Mutating a minibinder against a bacterial serine/threonine protein kinase

A tyrosine on a surface loop, next to an arginine and a histidine, marks one side of the site on this target, a bacterial serine/threonine protein kinase or possibly one domain of it. The rest of the site is largely helical, mixing hydrophobic and positively charged side chains. Every structure here, and every gain, loss or lack of change, is a computational estimate and not a measurement.

Target sequence: MGPEERPCAGCGALFPDVGGPAHRYFGASPGCWAVYGEVLAREYGDYARYAPVHRLTVDAYAAQHPGVSSPQSIRSVAVHLIRLHLQLERGLPHEKANGAMLRISARSRDFPWLDPPASPGGVTVLDVRDAKNMPEHVARVREWARSVWESWSSHHDTVHRWAEN

Starting binder, 78 residues: MTLLEELLEFFRDDDDDFDPDDEELFYVLIDRLVKEIQKARKNGDDGSEIVARILRAAMKEKNIMADFAWEILRRLLR

Structure prediction before any mutation:
């Protein structure tokens, strides 16, 4: 098995099939996880400019990598979909979305497993990695987050009910 | 607990129990660290020593978030 590219189980993007660290429950390939790390490094390198989209990046990645049904994956999908809703539909600025997500998730420990979408959407962390400047990165994060949120459309009513309290 | 103490304790924790609450705690702590560095730099301090201490401590640990922290934070050492 040489360094041929293989699709990441979560997002479907192609990465070289090489070893390396990978997230415990996202089901992301090591190459995908590494690219996500590069994207976050860029954001933290100029945090004042990237902070408004930083949690969209985090949420888009986690929701696009739901993994398999486990206590960790169940909770991960739920909290990140809640925060995507708060940011994309309720328009909360990131600080308020963070606080609201923490309050909502603290009230419940028994989220159900939501069947992941058949398609993870067409925008991935690679599209953000390939952005050539900060405005392009910001625009691509927003496109990515919307694409992921739309891929979960069959569960939007459930997420809305969670967020109402 | 101080921010440094919280981060050092976070990296010492066993990966077996790692869950989404731990992951969000990671991002909350990193947000606080970056804000402290920005504040220090406005006051003429580059903040590199606190980042270096955290990264050195993280490199002693065999958890995935330590490697990830290195990739995220290395640019703050400039």

The binder meets the target through its second and fourth helices and the loop before the second helix. Each mutant carries one mutation and is compared with the current lead, the best design so far, which at first is the starting binder.

E23F ranks far worse than the current lead. Glu23, in the binder's second helix, hydrogen bonds to the target's His23 and Tyr25 and rests against that histidine. With phenylalanine there, the binder can no longer be placed reliably on the target. The ring cannot make those hydrogen bonds, which suggests that this spot needs the polar end of the glutamate.

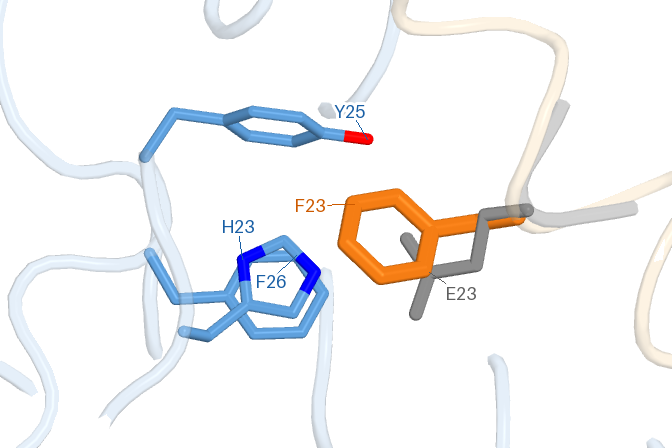
E23F overlaid on the lead's pose near target His23, Tyr25 and Phe26, with the old side chain in gray, the new one in orange and target residues in blue, as in all close-ups. Each close-up shows one of several predicted models, with close polar atoms joined by dashes; the description keeps to bonds found in a majority of the models.

With F18G, the modelled interaction gets weaker. Phe18, in the binder's loop, lies against the target's Tyr25, whereas glycine only grazes it. Binder Ile72 picks up a contact with target Ala41, but this apparently does not make up for the missing ring. Glycine may also loosen the loop.

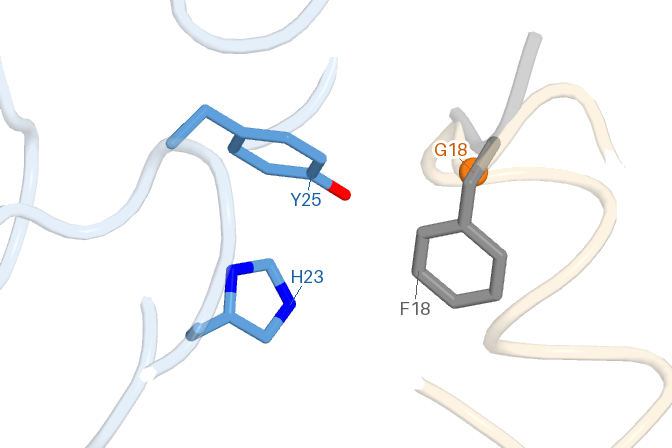
F18G beside target His23 and Tyr25.

P20V is predicted to be advantageous. Pro20, near the start of the binder's second helix, sits against the target's Tyr25, Gln72, Arg75 and Ser76. Valine keeps the contacts with Arg75 and Ser76, gives up Gln72, reaches Val79 and His80, and engages Tyr25 through a backbone hydrogen bond. Its branched hydrophobic side chain plausibly suits this patch, and unlike proline it has a backbone NH available for bonding. This mutant becomes the current lead.

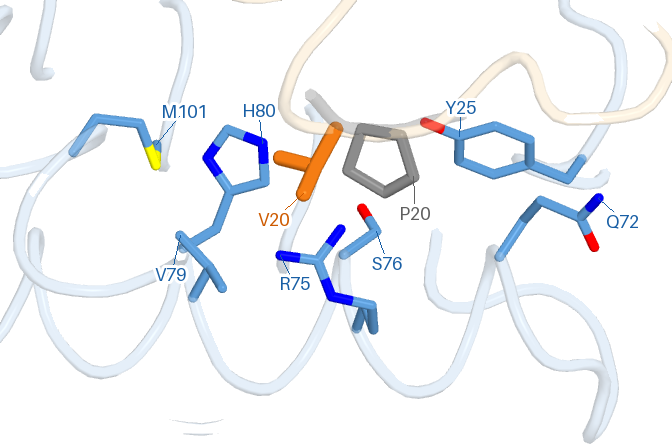
P20V among target Tyr25, Gln72, Arg75, Ser76, Val79, His80 and Met101.

D15W is computed to be strongly unfavorable. In the current lead, Asp15 in the binder's loop is linked to the target's Arg24 by a backbone hydrogen bond, and the starting model also showed a salt bridge between them. The tryptophan mutant yields no trustworthy model of the complex. Lost charge or a disturbed loop could be responsible, but the contacts do not settle which.

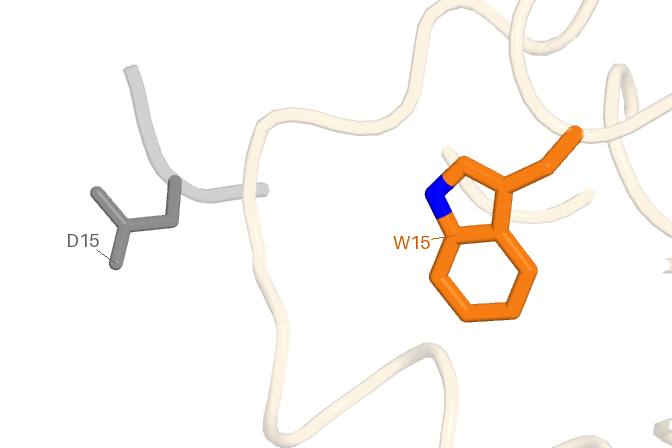
D15W overlaid on the lead's pose, with no target residue close enough to be drawn.

I64H ranks higher. Ile64, in the binder's fourth helix, only brushes the target's His23 in the current lead. Histidine settles against both His23 and Arg24, probably because a flat, polar ring suits these neighbors better than an aliphatic branch does. The current lead now carries P20V+I64H.

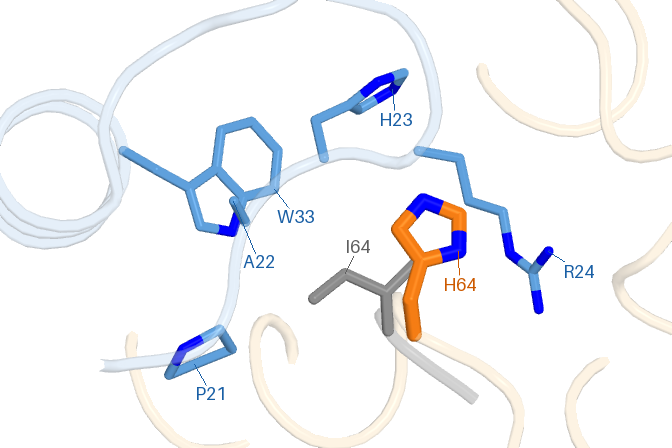
I64H near target Pro21, Ala22, His23, Arg24 and Trp33.

E24S makes the modelled interaction much weaker. From the binder's second helix, Glu24 forms salt bridges with the target's Arg55 and Arg83 and lies against Met101. Serine is short and uncharged, and the mutant's position on the target becomes uncertain. The likely lesson is that these arginines need an acidic partner long enough to reach them.

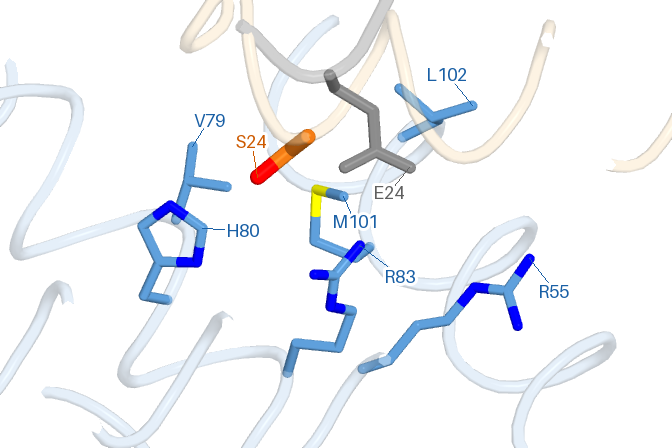
E24S with target Arg55, Val79, His80, Arg83, Met101 and Leu102.

E23K ranks far lower. In the current lead, binder Glu23 hydrogen bonds to the target's His23 and His80. With lysine, no dependable binding arrangement emerges. Lysine is long and polar, but it reverses the charge and cannot accept hydrogen bonds. Taken with the phenylalanine result, this points to a need for the carboxylate itself.

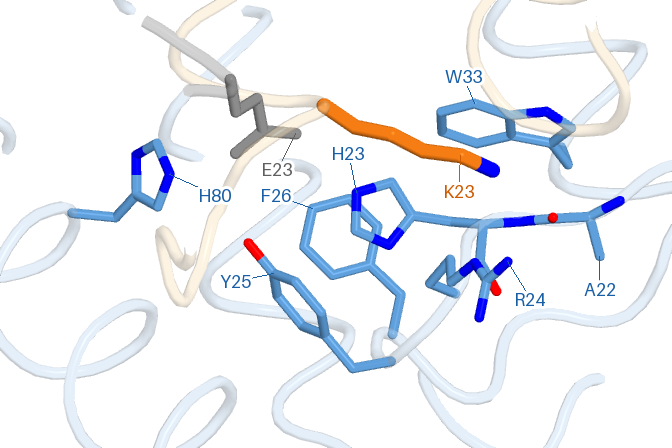
E23K overlaid on the lead's pose near target Ala22, His23, Arg24, Tyr25, Phe26, Trp33 and His80.

D19S is computed to be unfavorable. Asp19, in the binder's loop just ahead of the second helix, makes only glancing contact with the target's Tyr25, Gln72 and Arg75, and serine keeps just the touch on Tyr25. Elsewhere, binder Tyr27 gains a backbone hydrogen bond with target Tyr44, while binder Glu23 loses its bond to His80 and Ile72 its contact with Gly37. These scattered shifts suggest that the aspartate helps position the binder despite its faint direct contacts.

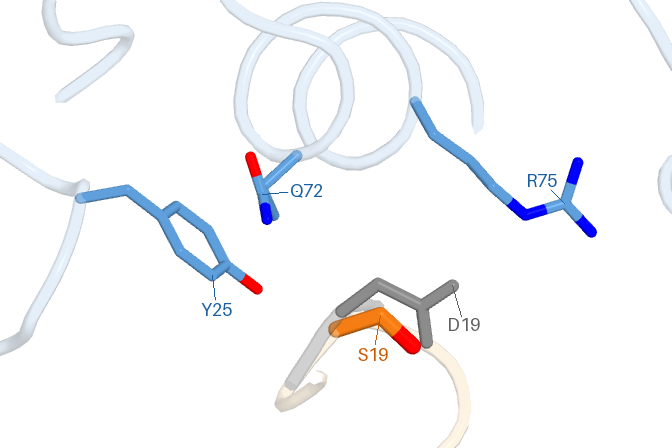
D19S near target Tyr25, Gln72 and Arg75.

M65V is predicted to be very damaging. Met65, in the binder's fourth helix, lies just within reach of the target's Trp33, yet the valine mutant cannot be placed with any certainty. So light a contact does not explain the result. One possibility is that valine, shorter and less suited to helices, upsets the binder's own structure.

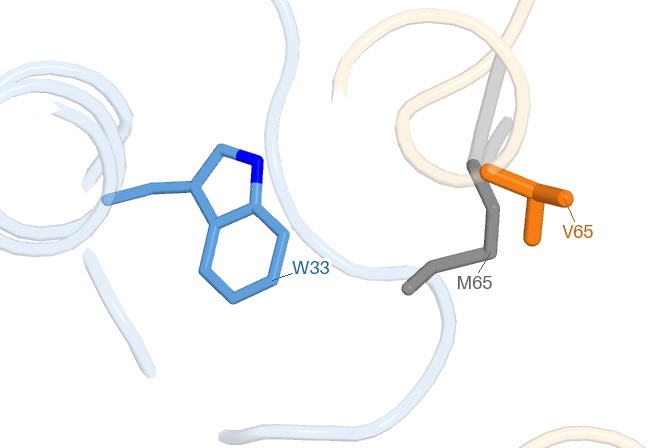
M65V beside target Trp33.

Y27R ranks much worse. Tyr27, in the binder's second helix, hydrogen bonds to the target's Tyr36 and nestles against Leu40 and Val58. The arginine mutant has no well-defined place on the target. Tyrosine offers both a hydrophobic ring and a polar tip, a combination that a flexible, charged side chain probably cannot imitate.

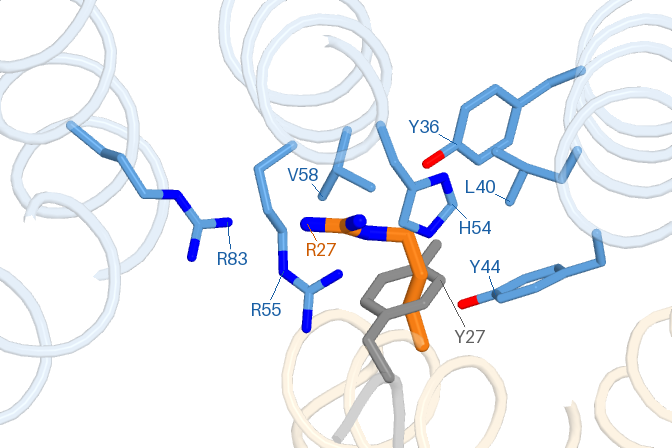
Y27R overlaid on the lead's pose among target Tyr36, Leu40, Tyr44, His54, Arg55, Val58 and Arg83.

For E23A, the modelled interaction is far weaker. Alanine cannot make the hydrogen bonds from binder Glu23 to target His23 and His80, and the predicted complex is again unreliable. Because alanine adds neither bulk nor positive charge, the simplest reading of all three mutations here is that losing the glutamate is what hurts.

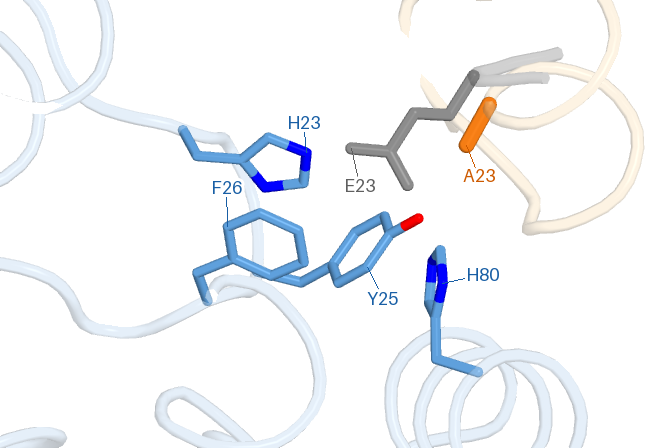
E23A overlaid on the lead's pose near target His23, Tyr25, Phe26 and His80.

D19W ranks far below the current lead. It puts a large ring in the binder's loop where Asp19 skims the target's Tyr25, Gln72 and Arg75, and no credible arrangement of the pair results. Both serine and tryptophan remove a negative charge near Arg75 that may also stabilize the start of the second helix. Bulk could account for the larger penalty with tryptophan.

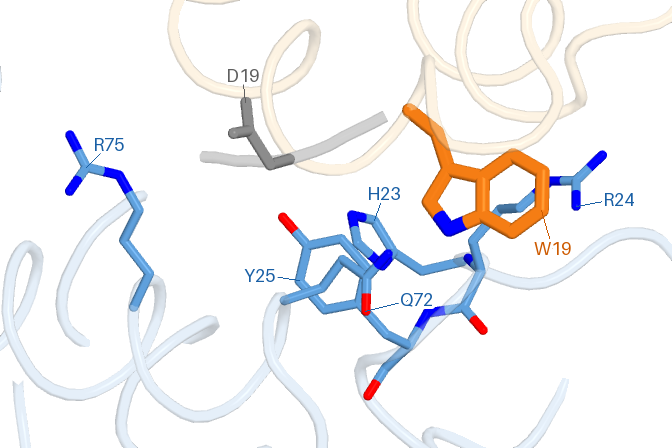
D19W overlaid on the lead's pose near target His23, Arg24, Tyr25, Gln72 and Arg75.

V34L is computed to be highly unfavorable. Val34, in the binder's second helix, rests on the target's Tyr44 and Tyr47, and so does leucine. However, binder Asp31 loses its hydrogen bond to Tyr44 and Lys35 its contact with Tyr47, while Glu23 gains a bond to target Tyr25. The longer side chain may nudge the helix away from the tyrosines, though these changes only partly explain so large a drop.

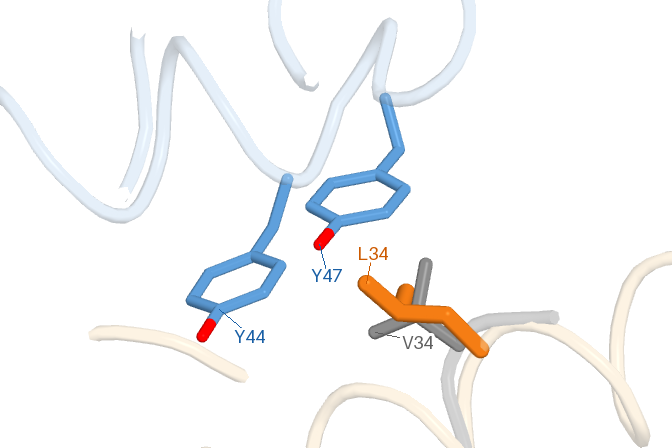
V34L against target Tyr44 and Tyr47.

I30E ranks much lower. Ile30, also in the binder's second helix, lies against the ring of the target's Tyr44, and with glutamate the model of the complex becomes doubtful. Burying a charge in a hydrophobic contact is usually costly, so an acidic residue seems unsuitable here even with target Arg55 nearby.

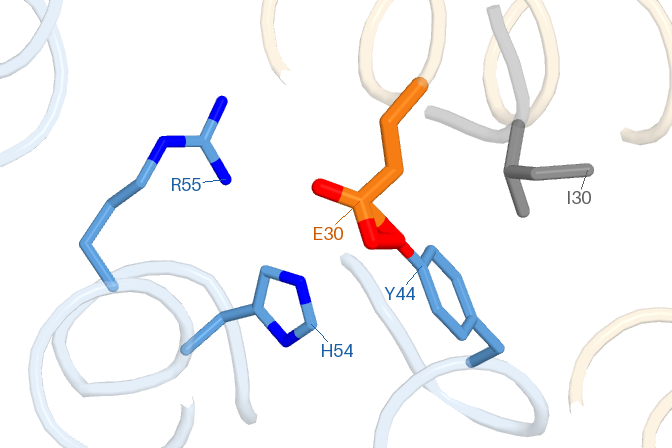
I30E near target Tyr44, His54 and Arg55.

Y27A is predicted to be severely damaging. Cutting binder Tyr27 back to a methyl group removes the hydroxyl that bonds to target Tyr36 and the ring that covers Leu40 and Val58. No convincing complex is obtained. Since alanine brings no charge, the loss of tyrosine alone appears sufficient to cause the drop.

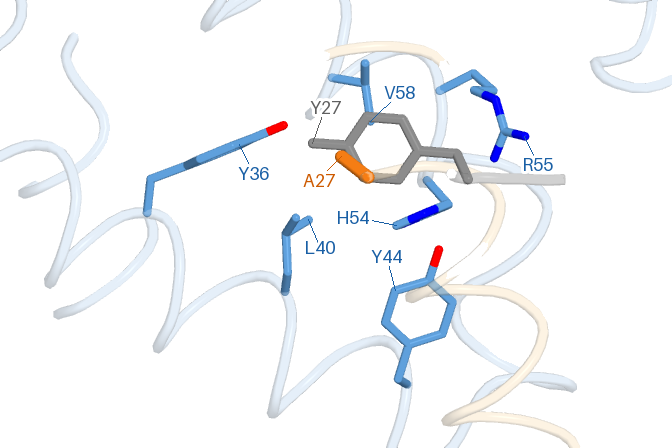
Y27A overlaid on the lead's pose among target Tyr36, Leu40, Tyr44, His54, Arg55 and Val58.

With Y27Q, the design ranks far worse. Glutamine in place of binder Tyr27 could in principle hydrogen bond, but it has no ring to lay against target Leu40 and Val58, and the binder's placement is left unresolved. Arginine, alanine and glutamine all lack aromatic bulk, although none of them separates the ring's contribution from the hydroxyl's.

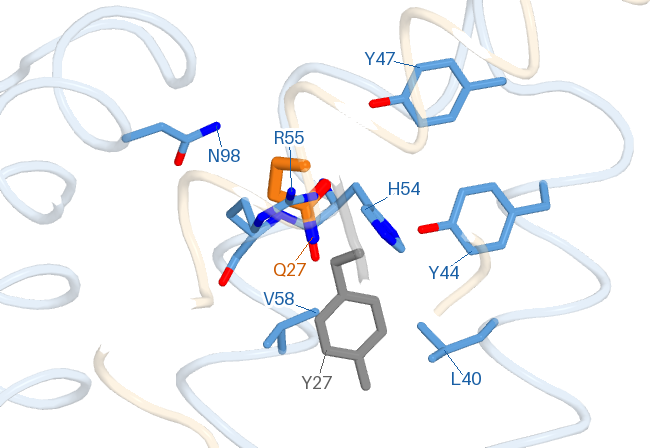
Y27Q overlaid on the lead's pose among target Leu40, Tyr44, Tyr47, His54, Arg55, Val58 and Asn98.

The best design overall is P20V+I64H. It ranks better than the starting binder, and its interface is predicted with confidence.

Final binder sequence: MTLLEELLEFFRDDDDDFDVDDEELFYVLIDRLVKEIQKARKNGDDGSEIVARILRAAMKEKNHMADFAWEILRRLLR

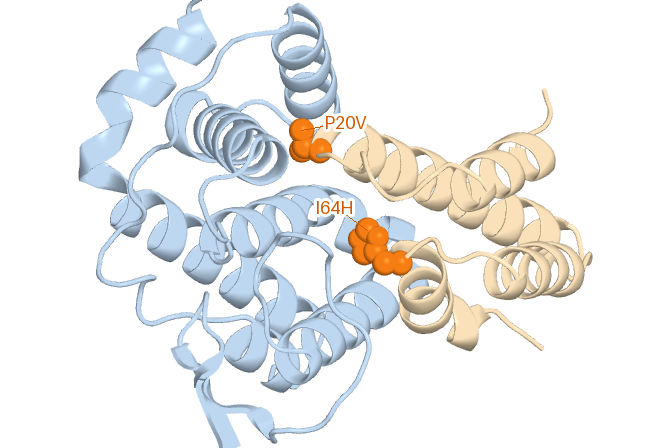
The whole final complex, with the target in pale blue, the binder in pale orange and the side chains that differ from the start as orange spheres.

For this target, the predictions favor a binder whose second helix combines well-placed acids with closely fitted hydrophobic groups. The acids are Glu23 facing the target's His23 and His80, and Glu24 facing Arg55 and Arg83. The hydrophobic part is Tyr27 against target Tyr36, Leu40 and Val58, Ile30 against Tyr44, and the compact Val34 against Tyr44 and Tyr47. The binder's loop fares best with aspartates at 15 and 19 and an aromatic ring at 18 beside target Tyr25. The predicted gains come at binder position 20, where valine reaches target Val79 and His80, and at 64, where histidine lies against target His23 and Arg24.

Other contacts persist in the model but were not tested by mutation. Binder Asp21 and Asp31 pair with target Arg75 and Arg55 respectively, and binder Phe68 and Ile72 cover the helical surface around target Leu40.

The predictions argue against removing the binder's acids at 15, 19, 23 or 24, stripping the rings from 18 or 27, placing an acid at 30, or lengthening 34 to leucine. They also favor keeping Met65, which, like Asp19, seems to matter more than its light contact with the target would suggest.